Designing a minibinder to a nitrogenase-associated protein: a greasy patch beside a run of lysines

The difficulty with this site is that it asks for two kinds of chemistry at once. Part of it is a greasy patch of leucine, methionine and phenylalanine, with acidic residues at its edge. Next to that lies a lysine-rich helix, and beyond it a tyrosine and an arginine. A binder has to bury oily side chains in one place and offer negative charge in another, without letting either spoil the other.

The target is a bacterial nitrogenase-associated protein, and the sequence may be only one domain of it: MEVIIYVKPECKNNKKQVEMLQSKNHSVTEKNIFEEEWTKEKLRPFFQNQPLEKWHNPYAPRVKSGEISPKNWDEDQVLAEMIQDNYLIRRPLLQAGDRQDCGFDSDLALELMASADVDEVLVCHQAGKVCD
The starting binder is an 84-residue minibinder: GYKIIFPAEELATIKWNKRAYLASQNFIEFIQGLFGSDDVEAVVVEENGEPAMLVEVDEEPTPEEKKELEERFEEFLKEAKAAQ

Structure prediction before any mutation:
């Protein structure tokens, strides 16, 4: 099926996630998360199935340095900050049809990866690129 | 990047069901936390005809970080095996 994935272009983990989705015969469109015109309305659906503490990227530079501490923010503040600093958006963001989720451990990711017809491919790609 | 390799025969026998898949994502999340970076890689590879976990990170790991990673990898193997 057609899948849109929002990634950081040089991230090793995101690159492997794209390859894993393609191995399941999904048509993958990669989007650069830093090039999108984000709004709260556009962002919010990606996070609705996740607890608030899982919305932000804890390894964003300003979080790592201690400059900001997102754990005290409400939903509206988290989204506003993500618009100002796209490093705060937890990656990947996934969209398939009218469904949206975030993280490769999400229910949407699991469903996209759960194609029974390619169990051998799952073995080859569950921890990343595998096999000769 | 810097590559760490963990040979383990058990990797070839993992049936990658939902629980084993999530165990692999938890292992990746641990690596991210240990090294303070979301830009990491963990893949199963074949080295000299044997399965191994290849972990790639951006900075050279300390001996303590390597030990912690090895211990967590052993936990991952137990979790994936228990998911069978």
């Amino acid at each position: 099926m057609e899948v849109i994935i929002y990634v950081k272009p040089e991230c090793k983990n995101n690159k492997k996630q794209v390859e894993m989705l393609q191995s399941k015969n999904h048509s993958v469109t990669e989007k650069n998360i830093f090039e999108e015109e984000w709004t709260k309305e556009k962002l919010r659906p990606f996070f609705q199935n996740q607890p608030l503490e899982k919305w932000h990227n804890p390894y964003a530079p300003r979080v790592k340095s201690g400059e900001i501490s997102p754990k005290n923010w409400d939903e509206d503040q988290v989204l506003a900050e993500m618009i100002q600093d796209n490093y705060l958006i937890r990656r990947p963001l996934l969209q398939a049809g009218d469904r949206q989720d975030c993280g490769f451990d999400s229910d949407l990711a699991l469903e996209l990866m759960a194609s029974a017809d390619v169990d051998e491919v799952l073995v080859c790609h569950q921890a990343g690129k595998v096999c000769d | 990047g810097y590559k760490i390799i963990f040979p383990a025969e058990e990797l070839a026998t993992i049936k990658w069901n939902k629980r084993a898949y999530l165990a692999s994502q938890n292992f990746i999340e641990f690596i991210q936390g240990l090294f303070g970076s979301d830009d990491v890689e963990a893949v199963v590879v074949e080295e000299n005809g044997e399965p191994a976990m290849l972990v790639e990170v951006d900075e050279e790991p300390t001996p303590e970080e390597k030990k912690e990673l090895e211990e967590r990898f052993e936990e991952f193997l137990k979790e994936a095996k228990a998911a069978q």

Everything below, the structures as well as the changes in binding, was computed; nothing was measured at the bench.

In the starting model, helix 2 of the binder covered the greasy patch. Its Y21 lay against the target's M20, F104, L110 and M113, and its L22 against D105 and L110. The loop after that helix carried D38, which paired with the target's R91, and D39, which paired with the target's K12. Strands 2 and 3 placed E41 and E56 against K12 as well. Each mutant below is compared with the reference, meaning the best design up to that point.

1. The first mutant was Q25I/V44G. This variant was predicted to be a weaker binder than the reference, so the starting design stayed. On helix 2, Q25 had rested on the target's F104, and I25 reached both F104 and D105. On strand 2, V44 had made only glancing contact with A127, K129, V130 and C131, and G44 made no lasting contact at all. W16 of the binder also lost its hold on L122. Losing the valine's greasy side chain may have contributed, but the two changes were made together and can't be separated.

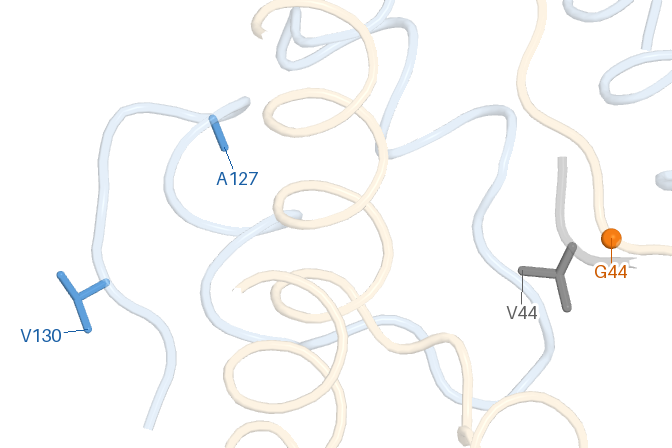
Close-up of V44G, with the old side chain in gray, the new one in orange and the target's A127 and V130 in blue. The close-ups each come from a single predicted structure, whose polar contacts are dashed; the description keeps to bonds found in a majority of the models.

2. Next came L22M/D39E. With both introduced, the predicted affinity of the binder for the target fell, and the reference was unchanged. M22 kept its neighbors D105 and L110. In the loop, D39 had formed a salt bridge with the target's K12 and a side-chain H-bond to that residue's backbone; E39 paired with K8 instead. The binder shifted on the target, and W16 and V40 lost contacts too. The longer acid may have suited K12 less well, though this pair doesn't show which change mattered.

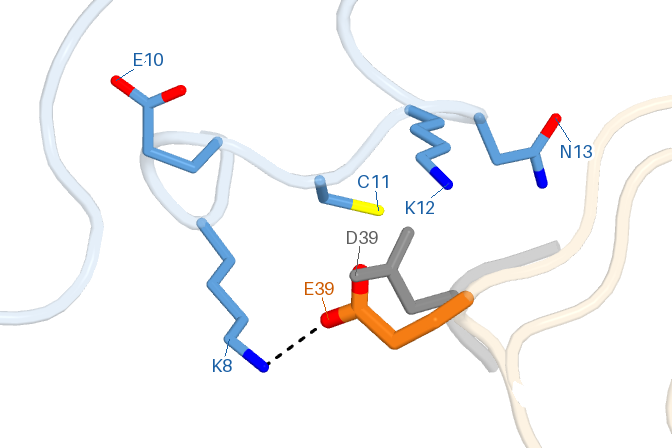
Close-up of D39E, with the target's K8, E10, C11, K12 and N13 drawn.

3. M53I swapped one greasy side chain on strand 3 for another, this one branched. As a result, some predicted affinity toward the target was lost, and the change was dropped. Neither M53 nor I53 had a steady contact with the target. The pose moved, and the salt bridge between the binder's D39 and the target's K12 disappeared. The contacts don't say why a residue away from the interface should have had that effect.

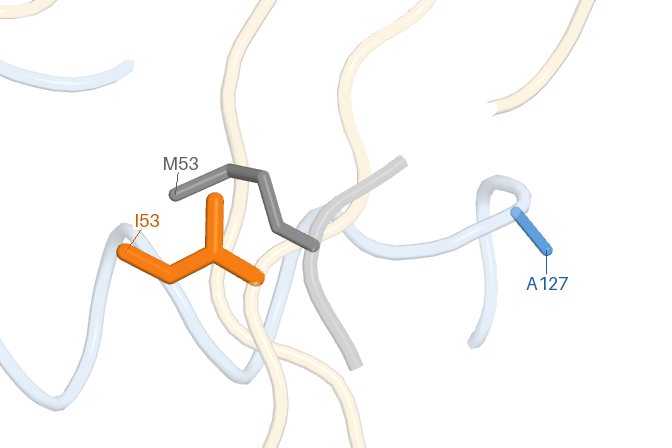
Close-up of M53I, with the target's A127 drawn.

4. E56D shortened an acidic side chain on strand 3 while keeping its charge. Our model suggested that this change enhanced recognition of the target, so the mutant became the new reference. Both E56 and D56 sat against the target's K12, an acid beside a base in either case. The recorded contact was the same before and after, so it doesn't explain the gain.

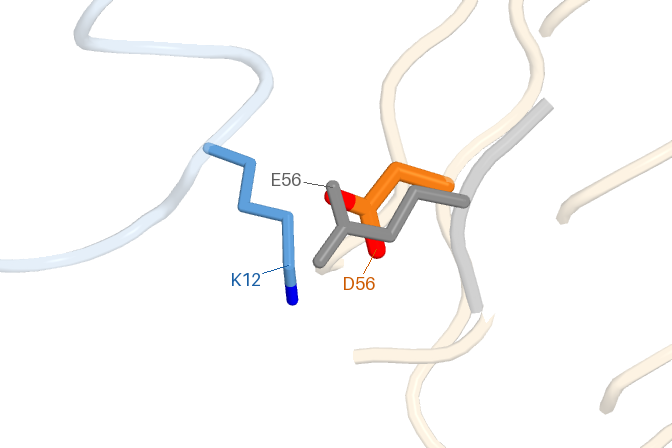
Close-up of E56D, with the target's K12 drawn.

5. V40D put an acid in the loop leading into strand 2. This variant was predicted to be a much weaker binder than the reference, and it was not kept. V40 had contributed through its backbone, which H-bonded to the backbone of the target's N13. With D40 the model gave no pose worth trusting, so there were no new contacts to read and the cause stayed open.

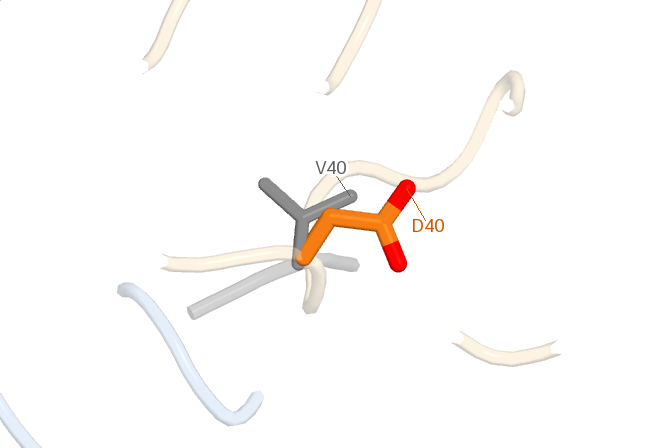
Close-up of V40D, with the variant laid onto the earlier design's pose and no target residue close enough to be drawn.

6. G33V added a branched side chain near the end of helix 2. With it introduced, the predicted affinity for the target fell, and G33 stayed. The backbone of residue 33 H-bonded to the target's Y59 both before and after, so that bond can't account for the loss. The added bulk beside Y59 is a possible reason.

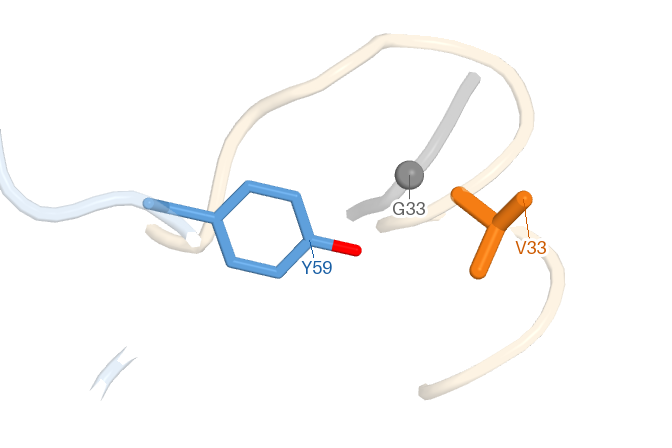
Close-up of G33V, with the target's Y59 drawn.

7. I28F enlarged a greasy residue on helix 2. As a result, much of the predicted affinity toward the target was lost, and the reference stood. I28 had only grazed the target's N13, so little direct contact was at stake. The model could not place the F28 variant reliably. Perhaps the larger aromatic ring did not fit, but no contacts were available to test that.

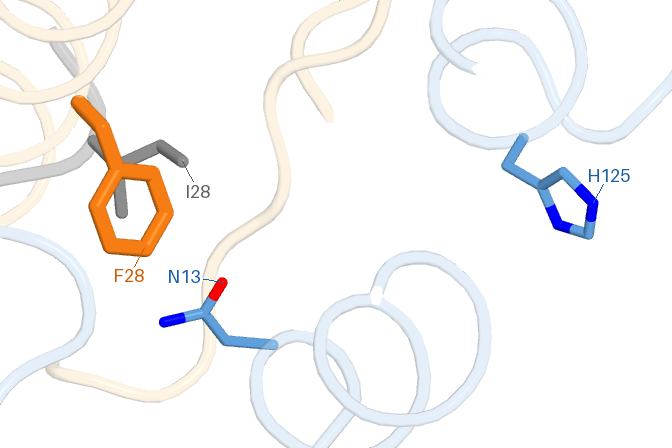
Close-up of I28F, with the target's N13 and H125 drawn.

8. L22E exchanged a greasy side chain on helix 2 for an acid. Our model suggested that this severely hindered recognition of the target, and L22 was retained. In the reference, L22 rested on the target's D105; E22 lay against L110 instead. The backbone of D39 gained an H-bond to K12, which evidently did not compensate. A likely reason is that a negative charge is poorly suited to a place between a greasy leucine and an acidic aspartate.

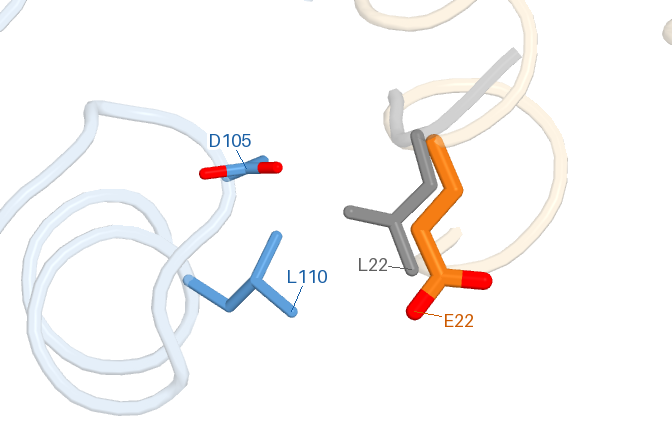
Close-up of L22E, with the target's D105 and L110 drawn.

9. Y21S cut a large aromatic residue in the middle of helix 2 down to a small polar one. The variant was predicted to be a far weaker binder than the reference, and it was rejected. Y21 had covered the target's F104, L110, M113 and V123, and its side chain H-bonded to the backbone of F104. No dependable pose came back for S21. Serine is probably too small and too polar to cover such a greasy surface.

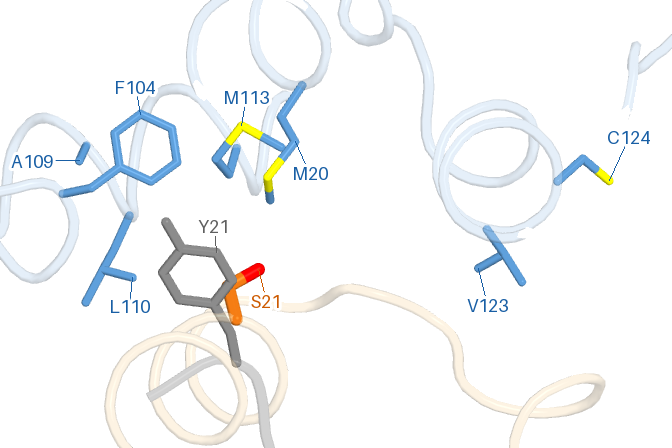
Close-up of Y21S, with the target's M20, F104, A109, L110, M113, V123 and C124 drawn.

10. Y21L/G36Q changed that same helix position together with a glycine in the following loop. With both introduced, the predicted affinity of the binder for the target rose, and the pair was carried forward. L21 gave up the H-bond to F104 and most of the tyrosine's contacts, keeping M113. Q36 added contact with Y59, while its backbone still H-bonded to K64. The pose shifted, and K18 of the binder now reached the target's E111 and A114. A leucine may simply match the greasy patch better, but at this stage either change could have been responsible.

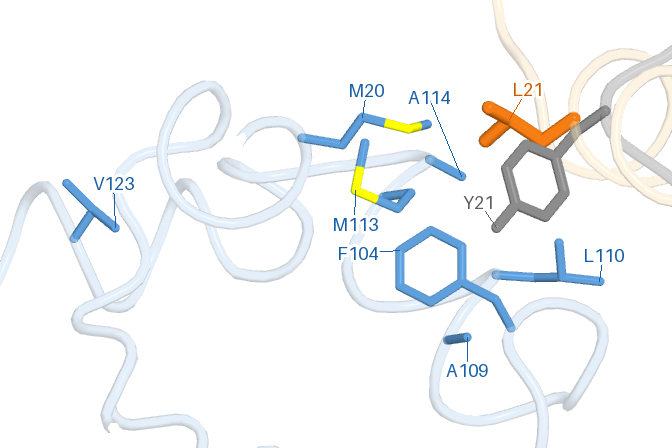
Close-up of Y21L, with the target's M20, F104, A109, L110, M113, A114 and V123 drawn.

11. V40D was tried again, now on the improved background. As a result, predicted affinity toward the target was again lost by a wide margin, and V40 stayed. This time there was a pose to examine. D40 hardly met N13, and the backbone H-bond to N13 was gone. K18 lost E111 and A114, and D39 lost C11, while D39 gained a salt bridge with K8 and W16 gained contact with M20. The shifted pose and its lost contacts fit the drop, though they don't show how the aspartate caused it.

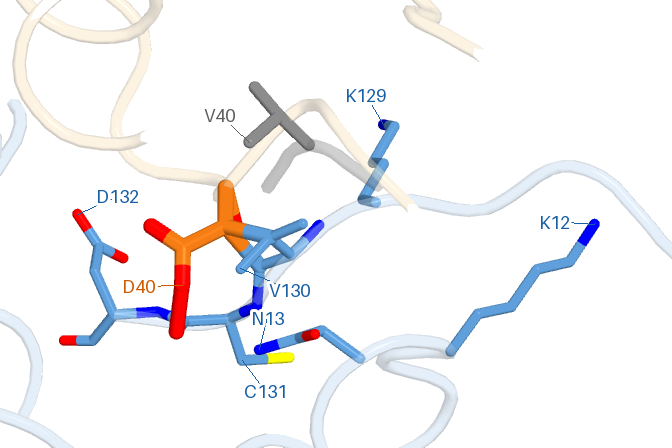
Close-up of V40D on the later background, with the target's K12, N13, K129, V130, C131 and D132 drawn.

12. E41Y replaced an acid on strand 2 with a large aromatic residue. Our model suggested that this enhanced recognition of the target, and the mutant became the reference. E41 had touched only K12, whereas Y41 spread over K12, N13 and K16. K18 also gained a salt bridge with E111. In exchange, the backbone H-bonds from D39 to K12 and from V40 to N13 were lost, as was K18's contact with A114. The broad ring probably covers the long lysine side chains better than the acid did.

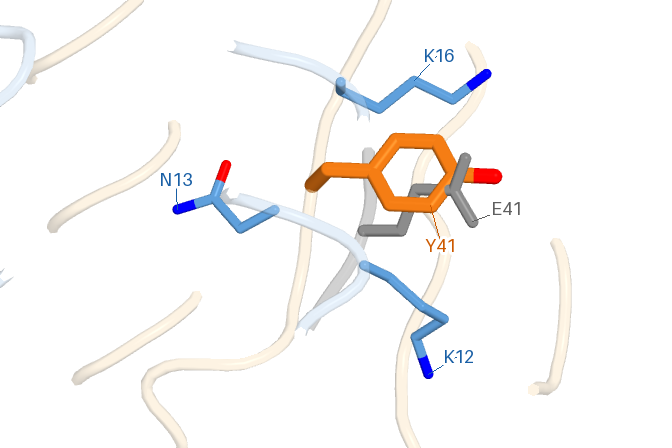
Close-up of E41Y, with the target's K12, N13 and K16 drawn.

13. L21Y restored the original tyrosine on helix 2, leaving the other accepted changes in place. This variant was predicted to be a much weaker binder than the reference, so L21 stayed. Y21 recovered its side-chain H-bond to the backbone of F104 and lay against L110 and M113. The pose moved, however, and K18 lost both its packing and its salt bridge with E111. One polar bond apparently did not repay what the larger side chain disturbed. This points to Y21L as a real contributor to the earlier paired gain.

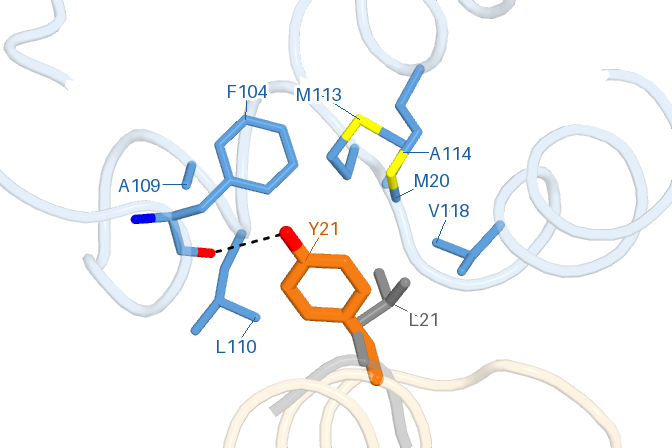
Close-up of L21Y, with the target's M20, F104, A109, L110, M113, A114 and V118 drawn.

14. D38N kept almost the same size in the loop but removed the negative charge. With it introduced, the predicted affinity for the target fell sharply, and D38 was kept. D38 had H-bonded to the target's N57, rested on Y59 and formed a salt bridge with R91. The N38 variant had no pose firm enough to interpret. Asparagine is neutral and can't form that salt bridge, which is the most likely reason.

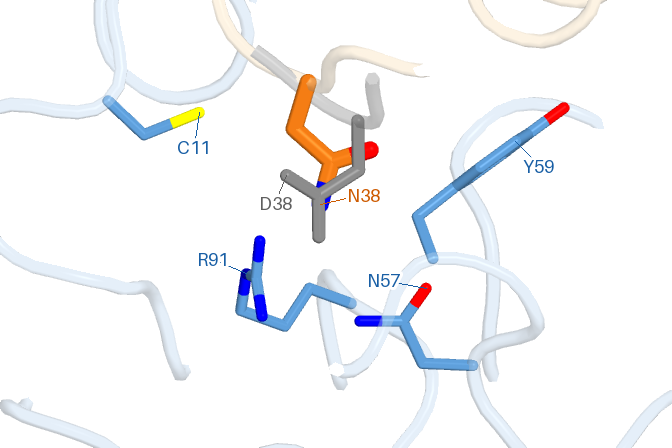
Close-up of D38N, with the target's C11, N57, Y59 and R91 drawn.

15. Q36G returned the loop position to its original glycine. As a result, predicted affinity toward the target was neither gained nor lost, and the reference kept Q36. The glycine gave up the contact with Y59 but kept the backbone H-bond to K64. The glutamine side chain therefore seems to add little, which again assigns most of the earlier paired gain to Y21L.

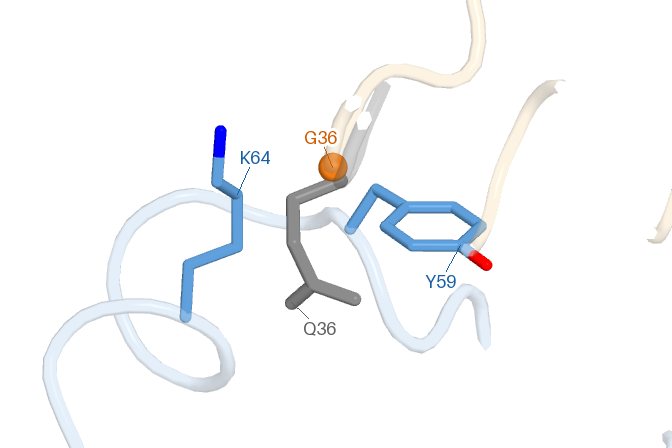
Close-up of Q36G, with the target's Y59 and K64 drawn.

16. D56P put a proline on strand 3. Our model suggested that this badly hindered recognition of the target, and D56 remained. In the current reference, D56 formed a salt bridge with K12. Proline has no charge with which to replace it, a plausible reason for the loss, although the variant's pose was too uncertain to confirm it.

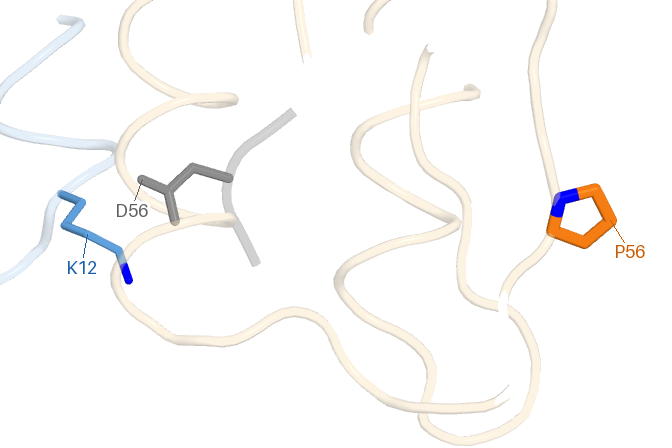
Close-up of D56P, with the variant laid onto the earlier design's pose and the target's K12 drawn.

17. L21Q kept a mid-sized side chain on helix 2 but made it polar. This variant was predicted to be a far weaker binder than the reference, and it was set aside. L21 had rested on the target's M113 and A114; Q21 held only M113. The pose shifted and K18 lost its salt bridge with E111. A polar amide is probably a poor partner for this greasy surface.

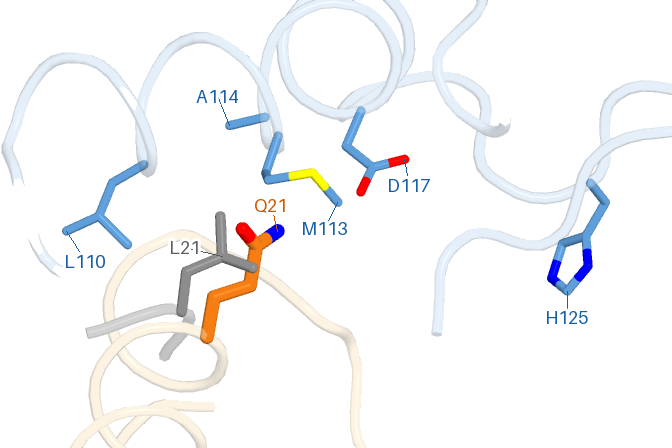
Close-up of L21Q, with the target's L110, M113, A114, D117 and H125 drawn.

18. Y41Q replaced the strand 2 aromatic with a smaller polar residue. With it introduced, the predicted affinity of the binder for the target fell, and Y41 stayed. Y41 had covered K12, N13 and K16, while Q41 only skimmed K12 and K16. The backbone bond from V40 to N13 returned and K18 touched A114 again, but K18's salt bridge with E111 was gone. The loss of broad aromatic cover fits the result.

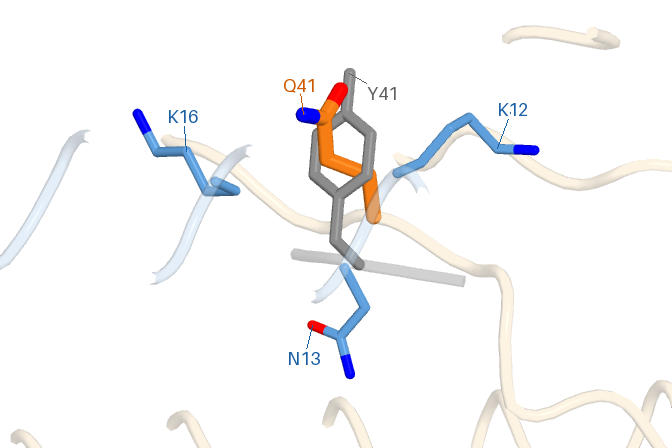
Close-up of Y41Q, with the target's K12, N13 and K16 drawn.

The best design overall was therefore the E41Y mutant, which carries Y21L, G36Q, E41Y and E56D relative to the start. It was predicted to bind far better than the starting design: GYKIIFPAEELATIKWNKRALLASQNFIEFIQGLFQSDDVYAVVVEENGEPAMLVDVDEEPTPEEKKELEERFEEFLKEAKAAQ

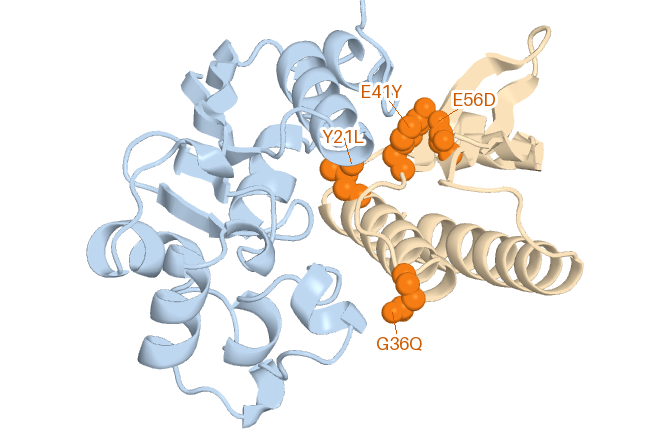
The whole final complex, with the target in pale blue, the binder in pale orange and the side chains that differ from the start shown as orange spheres.

What does this target want from a binder? On the greasy patch, the predictions favored leucine at position 21, facing the target's M113 and A114; tyrosine, serine and glutamine all did much worse there. Position 22 also favored leucine beside D105 and L110. Glutamate was very poor, while methionine was seen only alongside another change.

Near the basic residues, the predictions favored a definite acid at two places. D38 faces R91, and losing its charge was costly. D56 faces K12, where aspartate did better than glutamate and proline failed. D39 also serves K12, but its swap to glutamate was never tested alone. Charge was not the whole answer beside the lysines, since at position 41 a broad tyrosine over K12, N13 and K16 beat both glutamate and glutamine.

Some positions favored restraint. The predictions went against aspartate at 40, on two backgrounds, and against added bulk at G33 and I28. M53 was better left alone even though it doesn't touch the target. Position 36 tolerated glycine or glutamine equally, with its backbone bonded to K64 either way. Overall, the predictions favor a greasy helix face over M113 and L110, aspartates aimed at R91 and K12, and an aromatic residue lying across the lysines.